# Tuning a helical minibinder against shikimate kinase

The target was a shikimate kinase from Sphaerobacteraceae, an enzyme of the pathway leading to aromatic amino acids. Its binding site combined loops and helices, with exposed aromatic and aliphatic side chains among several arginines.

Target sequence: MRIAVVGVCASGKTTIVRALRQAGYDAYVVAQEHSIIPDLWRRSRPDHVVVLEADLETIRQRRGPAWPEWLYRTQCDRLADARANATVTIDTGALTVDETVRAILAAIESRE

Starting binder, a three-helix protein of 79 residues: GKVFNEKLMEKFMADMEDAFEKAIDEAAKSGNKEEFRRKMYKVMRKHFRKFAKRNGLDEEEAEEDFEEFFEKWAAAMMN

Folding the sequences together gives this model.
């Protein structure tokens, strides 16, 4: 089972992929937020795509107060196809790593 | 046709993923779109030239294709 993880810069993609891998899942990052290809995430043929979100305030806490709103918005726009097809979309500003992993796995199990 | 096609564009972006993430972080510090564009161009062109050599792309045609790719990318990112 292949789990593609996407999200804006500083949404927690690398941390969540590491945690999923430690739990024994084939998880990987796709840099959808940087791509002019609307559905880049589809190219690796994942069984599930997971979208990680965080609001601009959270991103600025993680990357600094100067993080541009226009960059945040354009990265969100690039994720539109993934969001429309997501197994789950999770706000990582509201959850711990463990809570996020549990929510992902619960959503995957409900789709089986 | 293009020597730097969509398939190679995917590979290029995947190959430079770590460097791209760092470049975005540094360029975003300015908050200024023109400075962001300029910094991103410099980094992406540098990595593209290495990529083009590794993949045996014709230098003149690859440079033209990269300029077109970057203009589309920049327009999409800063629109």
């Amino acid at each position: 089972m292949r789990i593609a993880v996407v999200g804006v810069c500083a949404s927690g993609k690398t941390t969540i992929v590491r945690a999923l891998r430690q739990a024994g899942y084939d998880a990987y990052v796709v840099a959808q937020e940087h791509s002019i290809i609307p559905d880049l995430w589809r190219r690796s043929r994942p069984d599930h795509v997971v979208v990680l979100e965080a609001d601009l305030e959270t991103i600025r806490q993680r990357r600094g107060p100067a993080w541009p709103e226009w960059l945040y918005r354009t990265q969100c726009d690039r994720l539109a196809d993934a969001r429309a097809n997501a197994t789950v979309t999770i706000d990582t500003g509201a959850l711990t790593v463990d809570e996020t992993v549990r929510a992902i796995l619960a959503a995957i199990e409900s789709r089986e | 046709g293009k020597v730097f096609n969509e398939k190679l564009m995917e590979k290029f972006m995947a190959d430079m993923e770590d460097a791209f993430e760092k470049a975005i972080d540094e360029a975003a510090k300015s908050g200024n779109k023109e400075e962001f564009r300029r910094k991103m161009y410099k980094v992406m062109r540098k990595h593209f030239r290495k990529f083009a050599k590794r993949n045996g792309l014709d230098e003149e045609e690859a440079e033209e294709d990269f300029e077109e790719f970057f203009e589309k990318w920049a327009a999409a990112m800063m629109n």

Every structure and binding outcome here was predicted by computer, not measured. Each design added mutations to the parent sequence, meaning the best binder up to that point, and was compared with it. Mutations always came in groups, so individual effects could only be inferred.

## Helix 1 and the tryptophan patch

The first design combined F20H and K33Q. The binder's Phe20, in helix 1, had rested on target His34, and its Lys33, in helix 2, on target Trp70. The variant's affinity was estimated to be far lower than that of the parent sequence. Both replacements kept those partners, but the binder's Glu6 lost its salt bridge to target Arg43. The more polar side chains may have covered the rings less well.

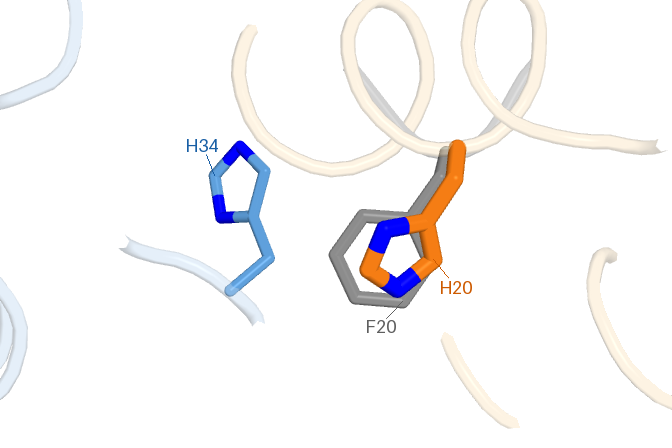
F20H beside target His34, with the old side chain gray, the new one orange and target residues blue. Here and below, any dashes link polar atoms that lie close in one sampled model; the text goes by what most predictions agree on, which may be fewer bonds.

E6D shortened the binder glutamate that paired with target Arg43, while K33L replaced the lysine on target Trp70. The predictions suggested a much less potent binder. Leu33 still touched the tryptophan, but Asp6 had no steady partner, perhaps because it could not reach the arginine.

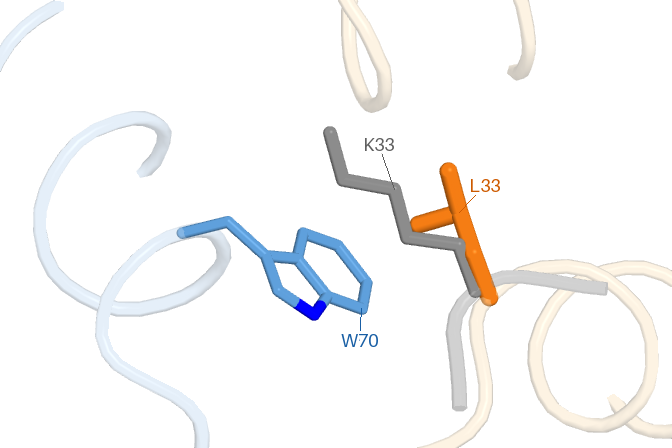
K33L beside target Trp70.

Next came N5D, I24T and M78I. The binder's Asn5 had no steady contact, Ile24 lay against target His34 and Trp67, and Met78 against target Trp70. Grafting these onto the parent sequence improved its modelled grip, and all three were carried forward. Asp5 stayed unengaged and Ile78 kept its partner. Thr24 retained its packing, reached target Cys9 and hydrogen-bonded to His34, so a small polar group may have suited this spot. The gain came despite loss of the binder's Glu6 salt bridge, which later models showed again.

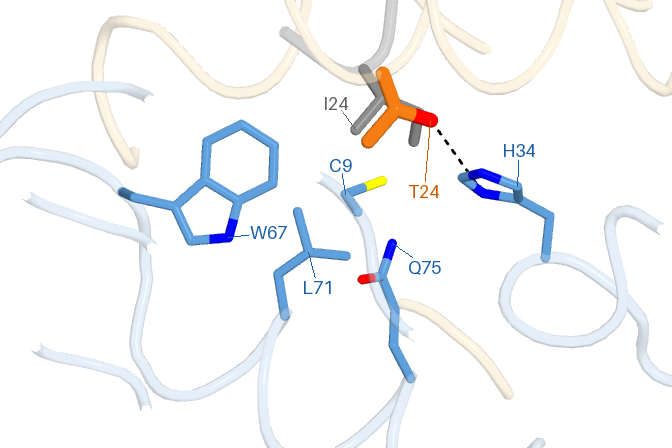
I24T among target Cys9, His34 and Trp67.

E10Q neutralized a binder residue lying on target Ile37 and Arg43, and K33M changed the side chain on target Trp70. This sequence was predicted to bind more loosely. Gln10 added target Leu40 and Met33 kept Trp70, so the contacts offered little explanation. Methionine did lack lysine's positive charge, which can interact favorably with an aromatic ring.

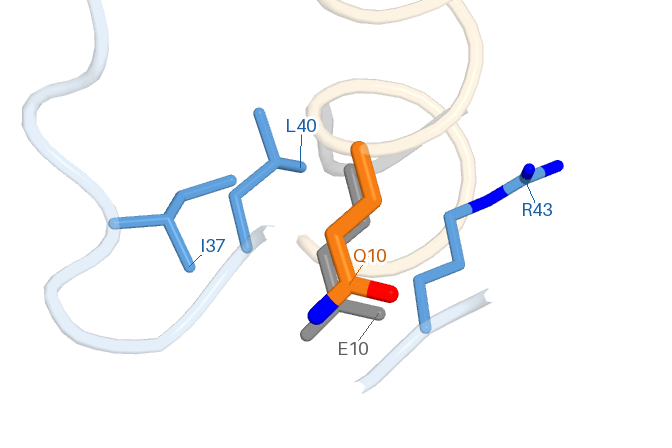
E10Q near target Ile37, Leu40 and Arg43.

F20N and M77Y replaced the binder's Phe20, which touched target Ala31 and His34, and its helix 3 Met77, which touched target His34, Thr74 and Arg78. By prediction, the pair probably impaired binding. Tyr77 gained hydrogen bonds to target Gln75 and the Glu33 backbone, but Asn20 kept only His34, and binder Thr24 left target Cys9 and Trp67. The new polar bonds apparently did not repay the lost packing.

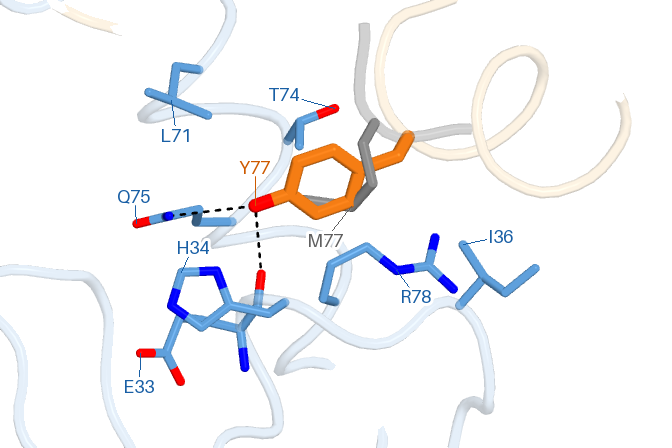
M77Y with target Glu33, His34, Thr74, Gln75 and Arg78.

## Helix 1 along the target's loops

E10V and E17P both removed negative charges. The binder's Glu10 had lain on target Ile37 and Arg43, and Glu17 along target Val29, Val30 and Ala31, bonding to the Val30 backbone. Estimated affinity rose above that of the parent sequence, and both mutations were kept. Val10 settled on target Leu40 and Arg43, and Pro17 on Val29. Compact nonpolar residues plausibly suited these greasy surfaces, although proline usually strains a helix.

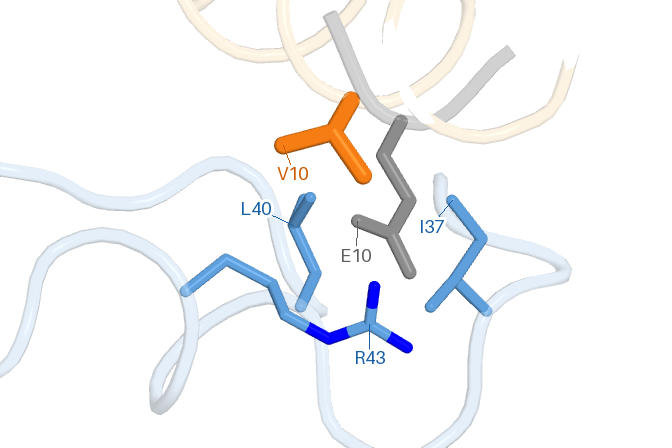
E10V near target Ile37, Leu40 and Arg43.

V10L enlarged the binder residue on target Leu40 and Arg43, and A28I the one on target Trp67 and Pro68. The computed result was a far less potent binder. Leu10 exchanged Leu40 for Ile37, Ile28 kept its neighbors, and binder Thr24 lost its hydrogen bond. Extra bulk at either position may have disturbed the seating of helix 1.

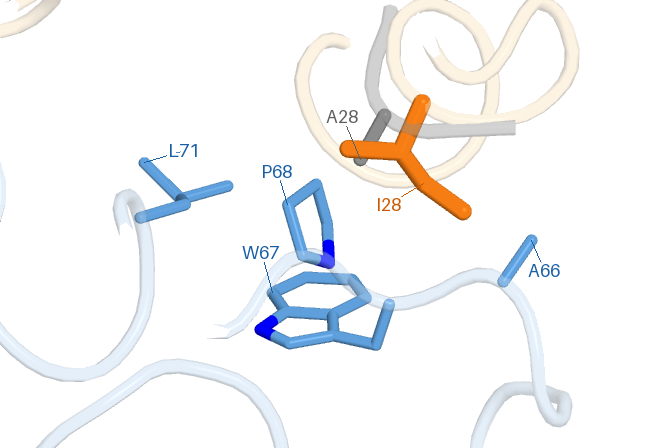
A28I beside target Trp67 and Pro68.

Another design changed the same valine with V10R and revisited the lysine on target Trp70 with K33M. These loosened the predicted grip. Arg10 formed a salt bridge with target Asp39 but left Leu40 and Arg43, while Met33 stayed on Trp70. Repulsion from target Arg43 was one possible cause, though K33M had now appeared in two weaker designs.

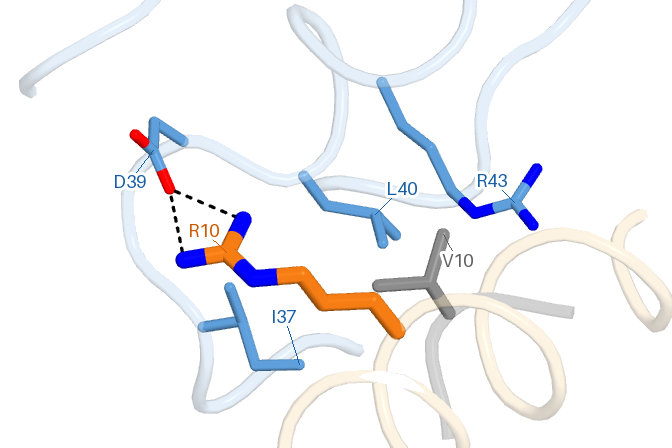
V10R among target Ile37, Asp39, Leu40 and Arg43.

D25E, M44V and M77L followed. The binder's Asp25 had formed a salt bridge with target Arg63, Met44 had no steady contact, and Met77 met target His34, Thr74 and Arg78. The sequence bound about as tightly in the predictions, and the parent was retained. Glu25 preserved the bridge and reached target Trp67, Val44 stayed unengaged, and Leu77 shifted to target Trp70. One nonpolar contact may simply have replaced another.

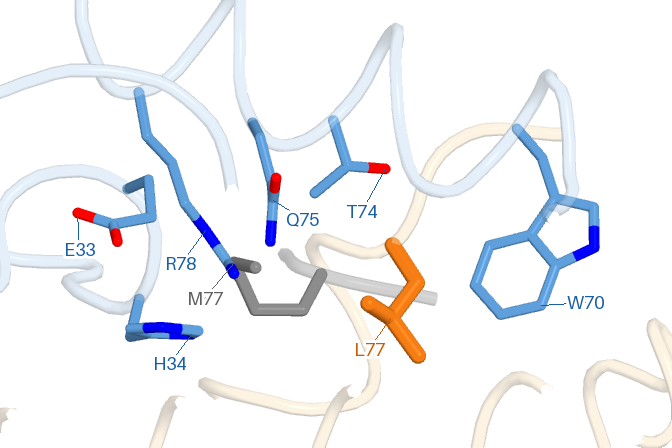
M77L near target His34, Trp70, Thr74 and Arg78.

M13E put a charge where the binder's Met13 had covered target His34, Ser35 and Leu40, and A19I enlarged a residue without a steady partner. They probably made little difference to predicted binding and were not kept. Ile19 remained unengaged. Glu13 lost His34 but kept the other two neighbors and hydrogen-bonded to Ser35, which may have compensated.

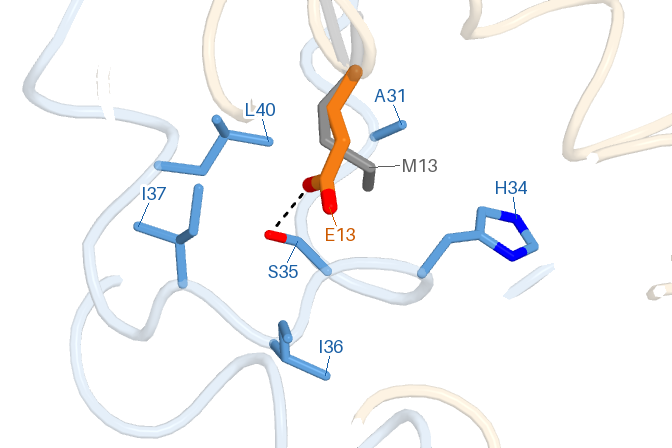
M13E beside target His34, Ser35 and Leu40.

## The arginines and nearby surfaces

D25A removed the binder's charged partner for target Arg63, and F69Y added a hydroxyl to the helix 3 ring on target Ile36. The variant's affinity was estimated to be higher, and it became the parent sequence. Ala25 only grazed Arg63 and Trp67, while Tyr69 stayed on Ile36. Binder Met9 gained target Ile36 and Ile37, and Pro17 gained Ala31, although Thr24 lost its hydrogen bond. The salt bridge seemed dispensable, perhaps because binder Glu21 also paired with Arg63 and alanine favors helices.

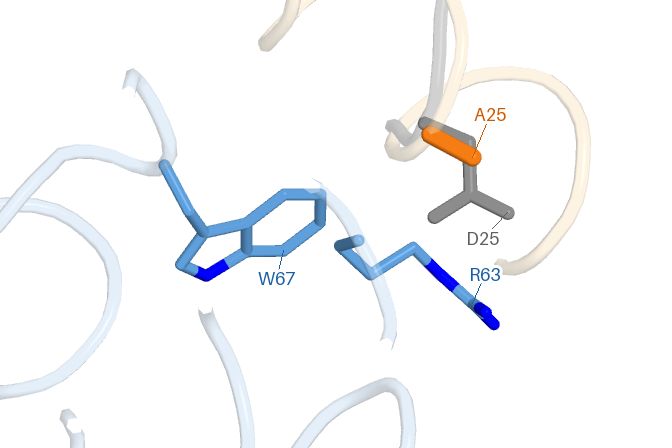
D25A near target Arg63 and Trp67.

E6A trimmed the binder glutamate paired with target Arg43, and S30Q lengthened a loop residue that brushed target Ala66. The models suggested much lower potency. Neither new side chain held a steady contact. As with E6D, losing the reach to Arg43 was a likely contributor.

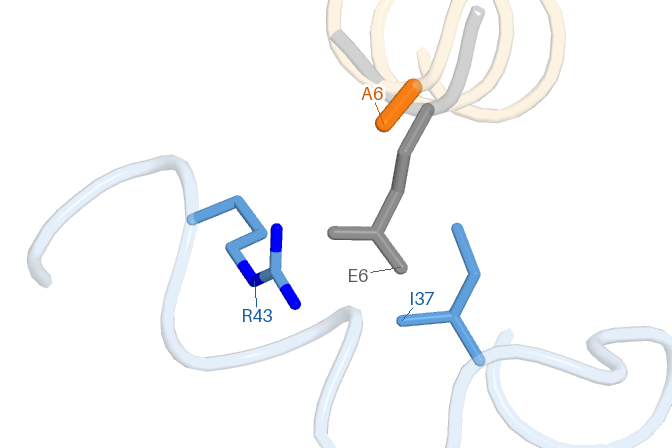
E6A near target Ile37 and Arg43.

E6L, M13L and E21F came together. The binder's Glu6 had paired with target Arg43, and Met13 had covered target His34, Ser35 and Leu40. Glu21, despite lying near target Glu33, had touched Cys9, bonded to the Ala10 backbone and formed salt bridges with Lys13 and Arg63. Grafting in the three greatly loosened the modelled grip. Leu6 and Leu13 reached target Ile37, and Phe21 lay on Ala31 and His34. Such packing probably could not replace the charged network.

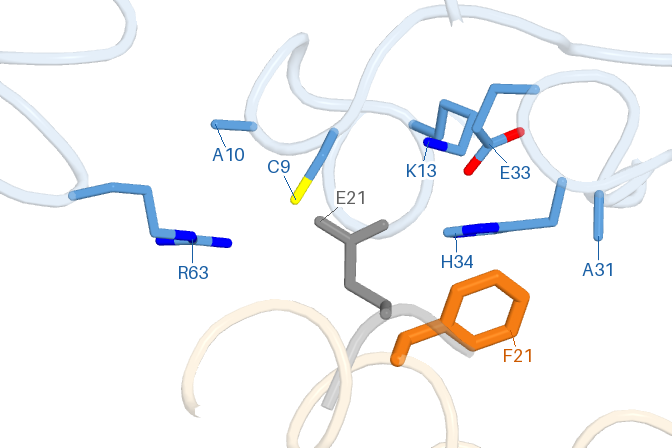
E21F among target Ala10, Lys13, Ala31, His34 and Arg63.

## Packing around the histidine and tryptophans

M13Q, P17L and A28I altered the binder's contacts with target His34, Ser35 and Leu40, with Val29 and Ala31, and with Trp67 and Pro68, respectively. The sequence was predicted to bind more loosely. Gln13 bonded to the His34 backbone but left Leu40. Leu17 and Ile28 kept their partners, yet binder Glu21 lost target Cys9 and Ala10, suggesting that the larger residues had nudged the helix.

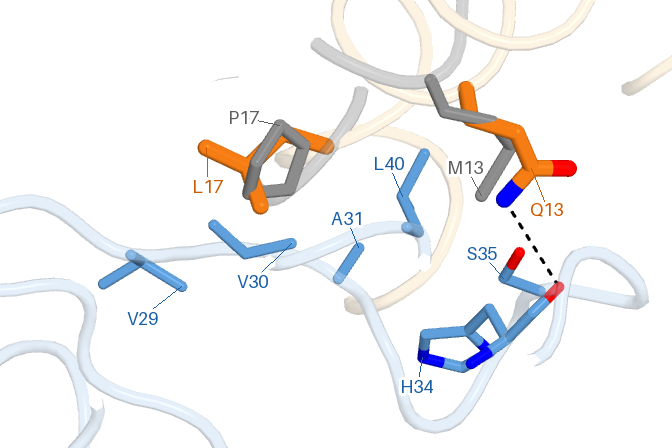
M13Q and P17L with target Val29, Ala31, His34, Ser35 and Leu40.

A28Y, W73N and M77N spanned two helices. The binder's Ala28 had met target Trp67 and Pro68, Trp73 had covered target Ile36 and bonded to the His34 backbone, and Met77 had touched target His34, Thr74 and Arg78. The set probably impaired binding severely, according to the models. Tyr28 added target Ala66 and a bond to the Arg63 backbone, but Asn73 kept only Ile36, which Asn77 scarcely reached. Shrinking both helix 3 residues likely sacrificed substantial packing.

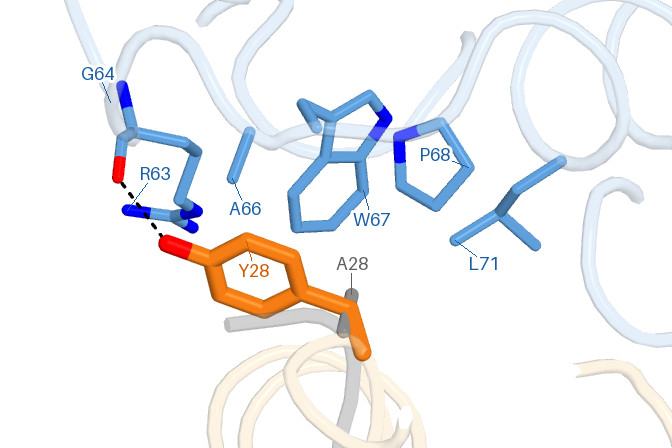
A28Y near target Arg63, Ala66, Trp67 and Pro68.

E21K reversed the binder charge facing target Lys13 and Arg63, and F36L removed the helix 2 ring on target Trp70 and Leu71. Estimated affinity was far below that of the parent sequence. No reliable bound arrangement emerged, so new contacts could not be read. Charge repulsion and reduced packing were both plausible.

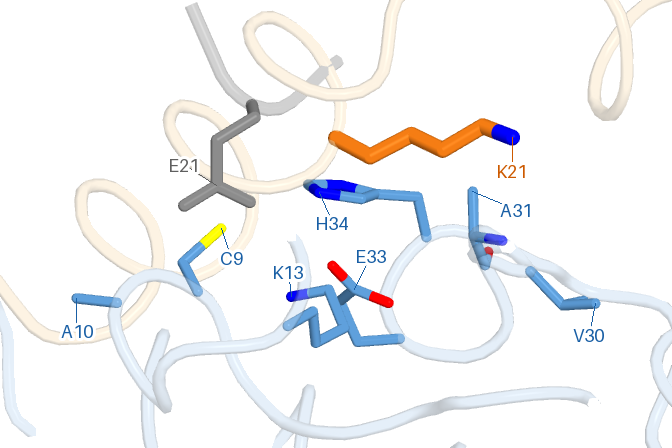
E21K laid onto the earlier design's pose, near target Cys9, Ala10, Lys13 and Glu33.

E21F and F36M replaced the same glutamate and phenylalanine. This pair was also predicted to render the binder far less potent, and its placement was again uncertain. Phenylalanine brought no positive charge, so repulsion alone could not explain all the results at binder position 21. Loss of the carboxylate could.

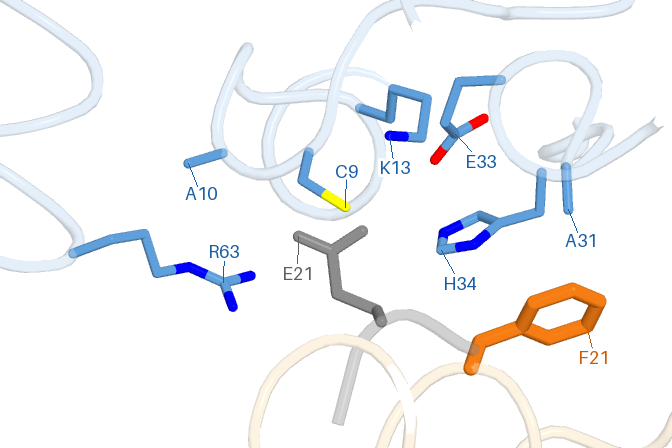
E21F near target Cys9, Ala10, Lys13 and Arg63.

## The interface as a whole

The best design carried N5D, E10V, E17P, I24T, D25A, F69Y and M78I. It had a confidently modelled interface and was predicted to bind far better than the starting binder.

Final sequence: GKVFDEKLMVKFMADMPDAFEKATAEAAKSGNKEEFRRKMYKVMRKHFRKFAKRNGLDEEEAEEDFEEYFEKWAAAMIN

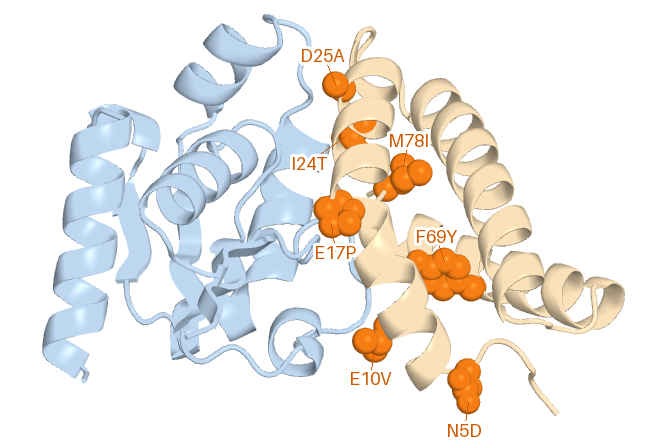
The final complex, with the target pale blue, the binder pale orange and changed side chains as orange spheres.

The predictions favored a binder with two glutamates on helix 1: Glu6 for target Arg43, and Glu21 for target Lys13, Arg63 and the Ala10 backbone. Along that helix they favored compact residues, namely Val10, Pro17, Thr24, Ala25 and Ala28, with Phe20 against target His34. The target's Trp70 was best served by binder Lys33 and Phe36, and its Ile36 by the aromatic Tyr69 and Trp73. Binder positions 13 and 77 appeared more flexible, tolerating glutamate and leucine, respectively.

Although no mutation was tested alone, the predictions argued against replacing Glu6, Glu21 or Lys33, enlarging position 28, or giving up aromatic packing. Extra hydrogen bonds and salt bridges did not by themselves signal tighter predicted binding.